Design review of a minibinder against Gll1955

The target was the Gll1955 protein from Gloeobacter.

Target sequence: MNAPPYSLAAKELANAEALQELIISLLVESLEEEQIDPEDIDLRQPLGSYGLSSVQALVLLGKLEKQVGFALSPTVLWNYPTIQALAGWLVEEIEAAAHRQEI

Starting binder sequence: SILEALRRQARIKELRVANQGLADRIKALMKKSGIKNPTIDRIVSDIEEFLREVKGLKDEELSQEILETAYRAHQLLQQTLAQVKRAAAAQ

All structures and binding effects described here were computed, and none was measured.

Once R42A and R72T were made in the starting binder, the initial baseline, the predicted interaction with the target was severely undermined. Binder R72, on helix 3, had lain against target L58 and G62 and formed a salt bridge with E65, while binder R42, on helix 2, had only grazed target L52, S53 and S54. The mutant could not be placed reliably on the target. Threonine has neither the reach nor the charge of arginine, which made R72T the likelier cause, although the two mutations were not separated.

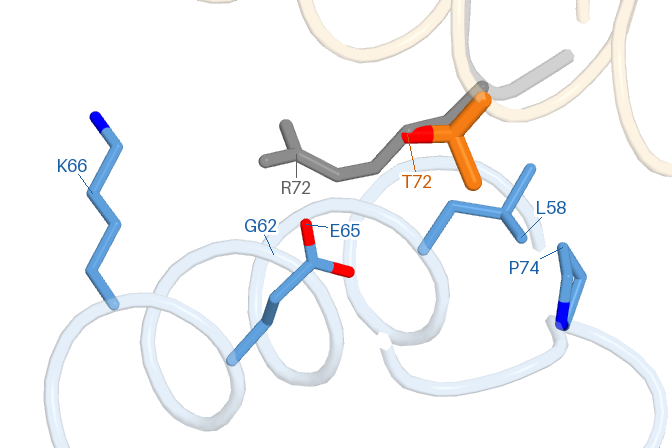
R72T near target L58, G62, E65, K66 and P74, with the old side chain in gray, the new one in orange and target residues in blue. Here and below, any dashes link polar atoms that lie close in one sampled model; the text goes by what most predictions agree on, which may be fewer bonds.

The modelled interface after F50V and R72K was much less stable than the baseline's. Binder F50 had rested on target V55, and valine offered less hydrophobic surface for that contact. Lysine kept the positive charge at binder position 72, but it is shorter than arginine and lacks the broad guanidinium group that had paired with target E65. No dependable bound structure emerged, and either mutation, or both, could have been responsible.

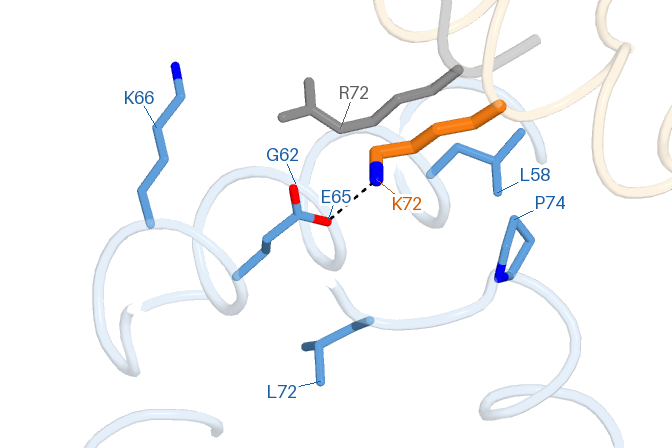
R72K with target L58, G62, E65, K66, L72 and P74.

The computed verdict on L76I was sharply reduced binding. Binder L76, a turn along helix 3 from R72, had nestled against the hydrophobic target residues L58, P74 and W78. With isoleucine there, the binder had no convincing docked position. The two side chains are alike in size and hydrophobicity, so the loss pointed to shape: isoleucine branches next to the backbone and may have been unable to fill the same space.

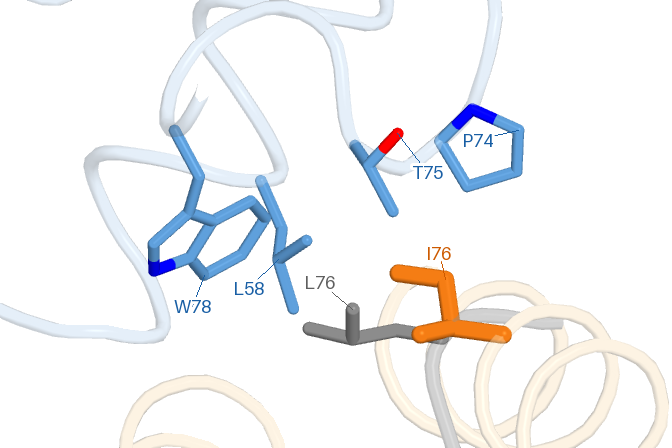
L76I with target L58, P74, T75 and W78.

With I47V and L76M on the binder, predicted affinity fell far below the baseline. Binder I47 had made only glancing contact with target V55, and valine shortened it. Methionine replaced the compact, branched leucine facing target L58, P74 and W78 with a longer, flexible chain. The bound arrangement became uncertain. The earlier sensitivity of position 76 cast suspicion on L76M, but a contribution from I47V could not be excluded.

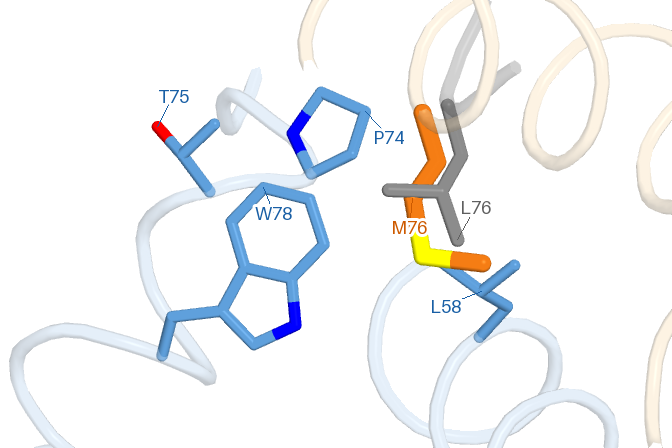
L76M beside target L58, P74, T75 and W78.

Once R42S and R72Y were introduced, the modelled interaction was greatly weakened, and no trustworthy complex was obtained. Serine shortened a binder residue at the fringe of the contact with target L52, S53 and S54. Tyrosine could in principle have covered target L58 and G62, but it had no positive charge for E65. That missing salt bridge was a reasonable explanation, though this double mutant could not establish it.

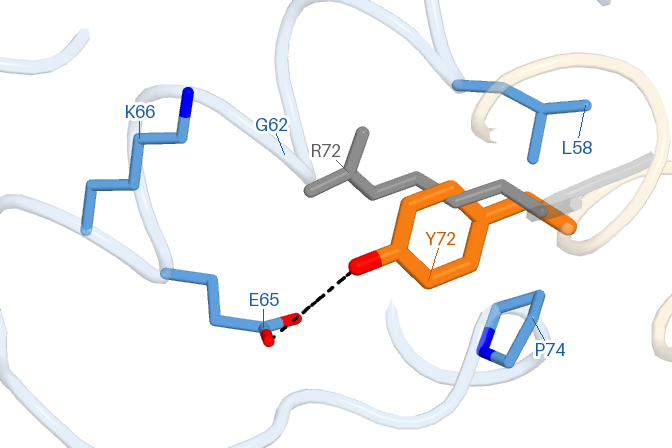
R72Y with target L58, G62, E65, K66 and P74.

The interface after L76Y was predicted to be less stable than the baseline's. Binder Y76 retained the leucine's contacts with target L58, P74 and W78 and also reached T75. Elsewhere, binder T39 came to rest on target W78, binder I43 on target S54 and binder T69 on target V55, but binder D46 lost its hydrogen bond to the backbone of target S54. The bulky ring may have shifted the binder enough to trade a well-placed polar bond for less useful packing.

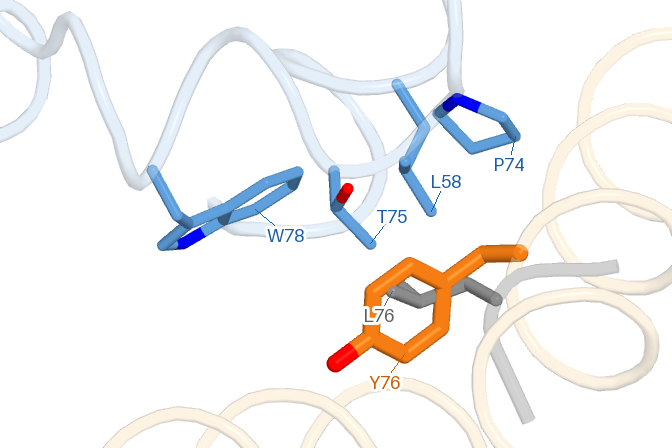
L76Y with target L58, P74, T75 and W78.

For R72F, the predicted verdict was much weaker binding. The arginine's contacts with target L58, G62 and E65 gave way to a complex too uncertain to interpret. As a single mutation, this showed that changing binder position 72 was enough to cause a large loss. A hydrophobic ring apparently could not replace a side chain that both packed along its stem and paired with an acid at its tip.

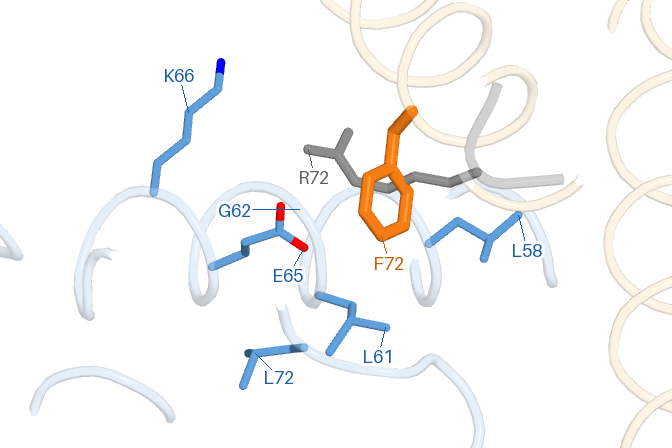
R72F with target L58, L61, G62, E65, K66 and L72.

The I47M mutant had lower computed affinity than the baseline. Where binder I47 had just brushed target V55, methionine extended to lie against target S54 and L58. The added contacts did not explain the decline, though a longer chain might have crowded an area already served by binder D46, R72 and L76.

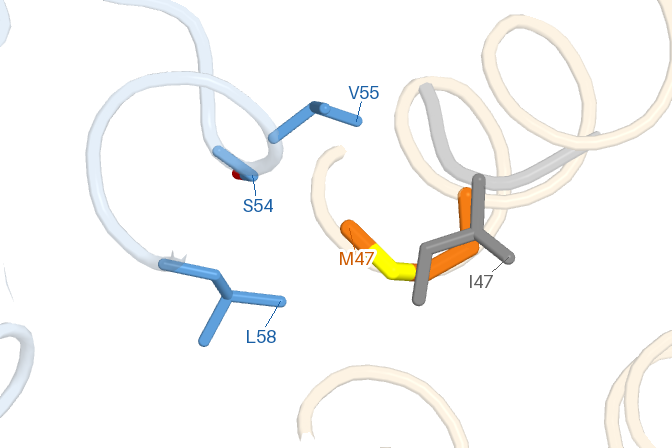
I47M with target S54, V55 and L58.

Once R42Q was made, the predicted interaction was essentially preserved, and the starting design remained the baseline. Binder R42 had skimmed target L52, S53 and S54, and glutamine kept only a faint contact with S54. The charge at this position therefore seemed dispensable. That supported the view that the earlier double mutants containing R42A and R42S had suffered mainly from losing R72.

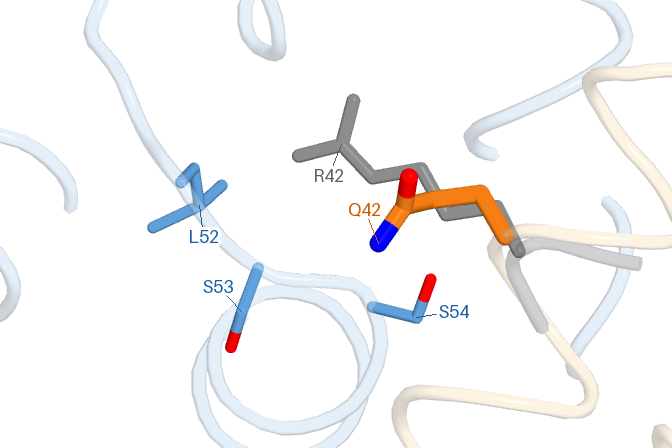
R42Q with target L52, S53 and S54.

The modelled interface after T80V was more stable, and this mutant became the baseline. Binder T80, on helix 3, had made no lasting contact with the target, whereas valine settled against target W78. Exchanging a hydroxyl for a methyl group kept the shape and made the side chain fully nonpolar, which probably suited the indole ring. Binder L76 and Q79 both lost their packing against target P74, but the design came out ahead regardless.

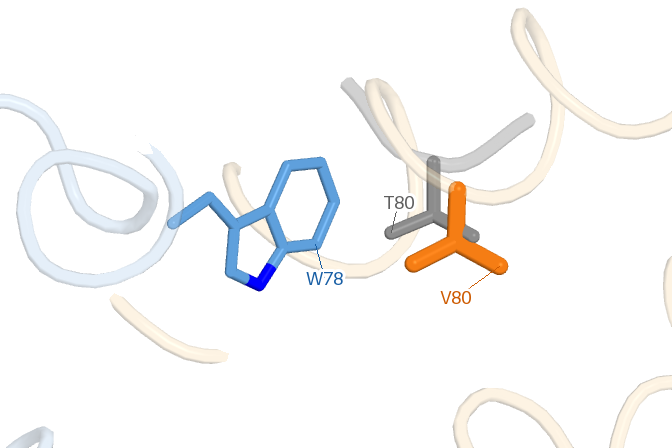
T80V with target W78.

The computed verdict on Q64E together with V80T was reduced binding relative to the new baseline. Binder position 64 had no consistent target contact as either glutamine or glutamate, while the return to threonine at position 80 removed the packing against target W78. This mirrored the previous result and suggested that the reversion was responsible, although an effect of the added negative charge remained possible. V80 was kept.

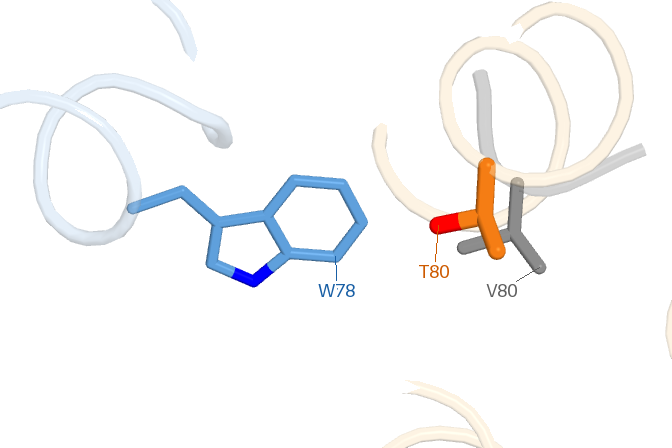
V80T with target W78.

With L76D and Q83F on the binder, expected affinity dropped steeply, and the mutant had no credible placement on the target. In the baseline, binder L76 had sat against target L58 and W78, and binder Q83 had lightly touched W78. Aspartate put a charge at a hydrophobic patch, where shedding its water would be costly. That was the likelier problem, and the effect of F83 could not be judged separately.

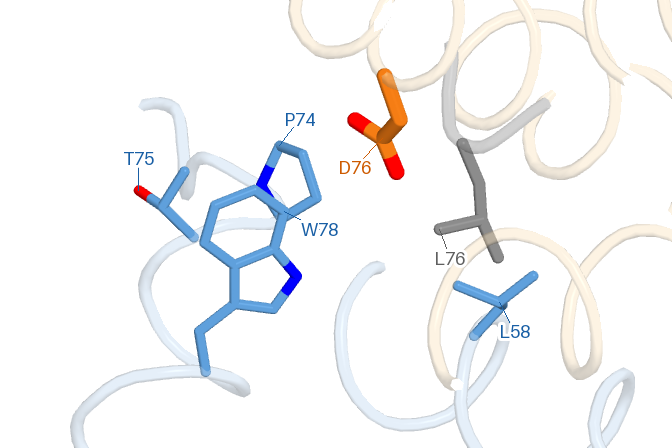
L76D with target L58, P74, T75 and W78.

Once Q83K was made, the predicted interaction was strengthened, and the mutation joined T80V in the baseline. The marginal contact of binder Q83 with target W78 became firm packing with lysine. Its methylene chain can lie along an indole ring, and its charged end may have added a cation–π attraction, though that was an inference from the chemistry. Binder L76, V80 and K83 now met the same tryptophan from successive turns of helix 3.

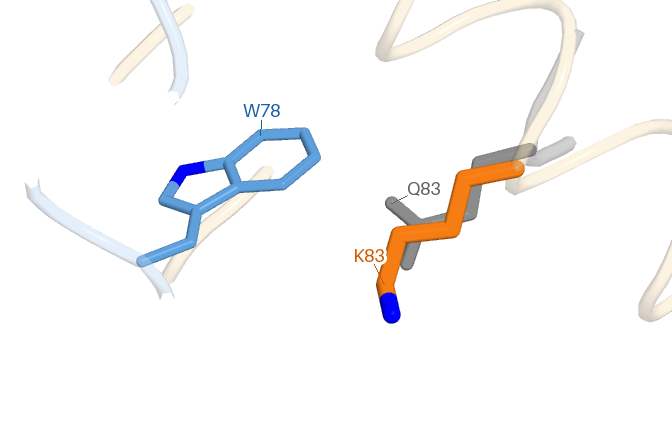
Q83K with target W78.

The interface after F50W and Q79A was computed to be more stable, and both mutations were carried forward. Binder W50 lay against target V55 as the phenylalanine had, with a larger ring available to cover it. Binder Q79 had pressed against target T75, which alanine scarcely reached. Better coverage of the valine, less crowding beside the target loop or alanine's preference for helices could each have helped, but neither mutation was tested alone.

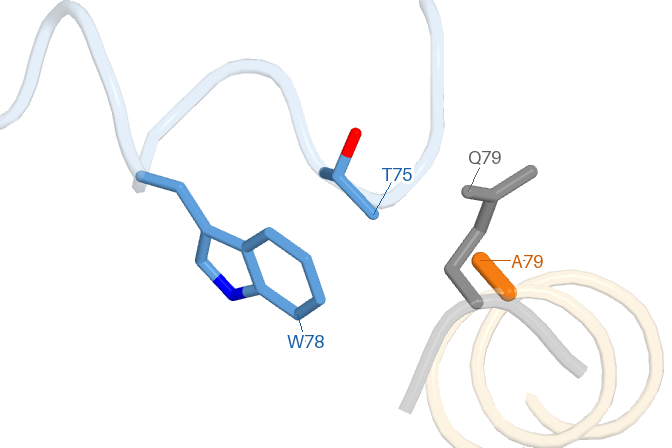
Q79A with target T75 and W78.

The predicted verdict on W50S with A79M was greatly reduced binding, so W50 and A79 stayed. Binder S50 still contacted target V55, and binder M79 packed against target P74 and T75, so the contacts alone did not account for the loss. A small polar serine would cover a valine much less well than tryptophan, and methionine returned bulk to the position facing the loop. Either change could have mattered.

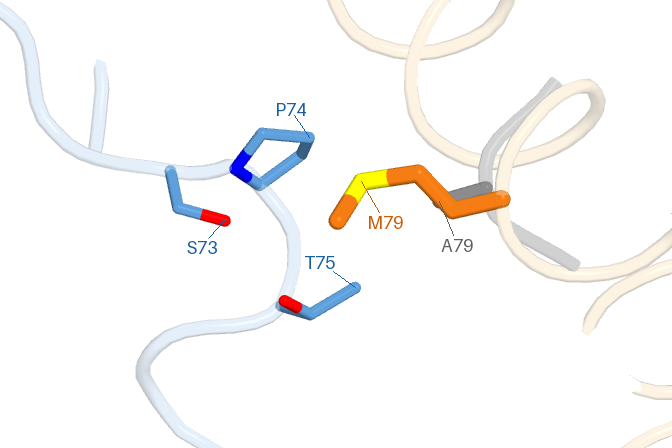
A79M with target S73, P74 and T75.

The D46E mutant roughly matched the baseline in predicted affinity and was not adopted. Binder D46 had packed against target S54 and hydrogen-bonded to both its backbone and its side chain. Glutamate kept all of this and added contact with target S53. The site appeared to accept a carboxylate on either length of side chain, with no evident benefit from the extra reach.

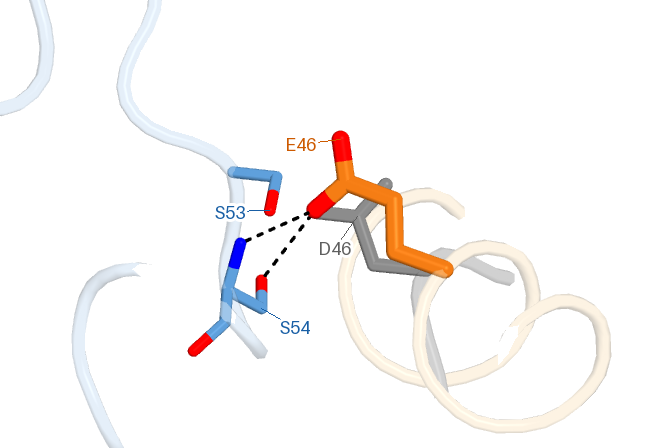
D46E with target S53 and S54.

Once L76D was made on its own, the modelled interaction was severely undermined. The leucine that had packed against target L58 and W78 was gone, and no reliable binding geometry remained. Aspartate was thus sufficient for a large loss without Q83F, even with binder V80 and K83 available to engage the tryptophan. A short, charged side chain presumably could neither fill this hydrophobic site nor tolerate burial in it.

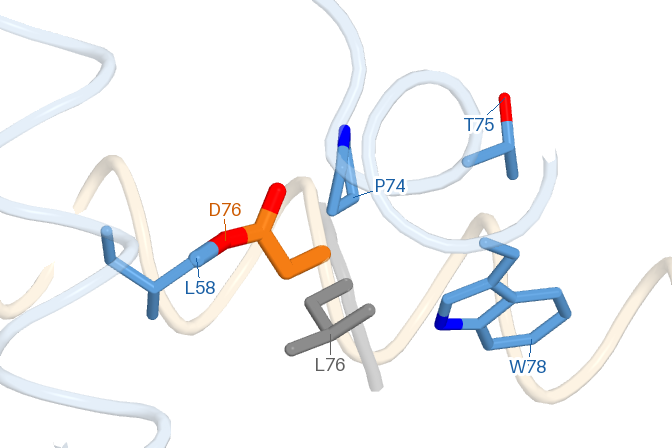
L76D beside target L58, P74, T75 and W78.

The best design overall carried F50W, Q79A, T80V and Q83K. It was predicted to bind far better than the starting design, and its interface was modelled with confidence.

Final binder sequence: SILEALRRQARIKELRVANQGLADRIKALMKKSGIKNPTIDRIVSDIEEWLREVKGLKDEELSQEILETAYRAHQLLQAVLAKVKRAAAAQ

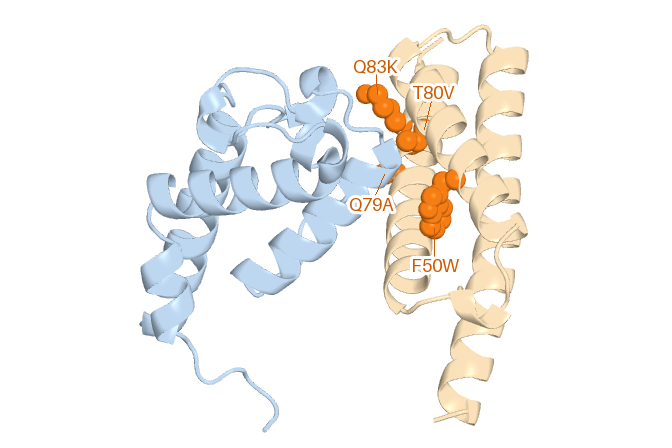
The whole final complex, with the target in pale blue, the binder in pale orange and the side chains that differ from the start as orange spheres.

The predictions favored a binder anchored by R72 and L76 on helix 3. Arginine at 72 combined packing against target L58 and G62 with a salt bridge to E65, and leucine at 76 fitted against target L58 and W78. Further coverage of target W78 was rewarded, with a small nonpolar valine at binder position 80 and a long lysine at 83. The same helix supplied a salt bridge from binder E68 to target K66, and packing from binder T69 and Q75 to target V59 and P74 respectively, although those binder positions were never varied. On helix 2, the predictions accepted either acidic residue at 46 to hydrogen-bond with target S54. They favored tryptophan at binder position 50, over target V55, in combination with alanine at binder position 79.

The predictions argued against replacing binder R72, since every mutant lacking it fared far worse, and against changing the shape, size or charge of binder L76. They also disfavored methionine at binder position 47, threonine in place of valine at 80, and serine at 50 paired with methionine at 79. Extra contacts were not enough in themselves: the favored designs added packing against target W78 while keeping both anchors and the hydrogen bonds to target S54.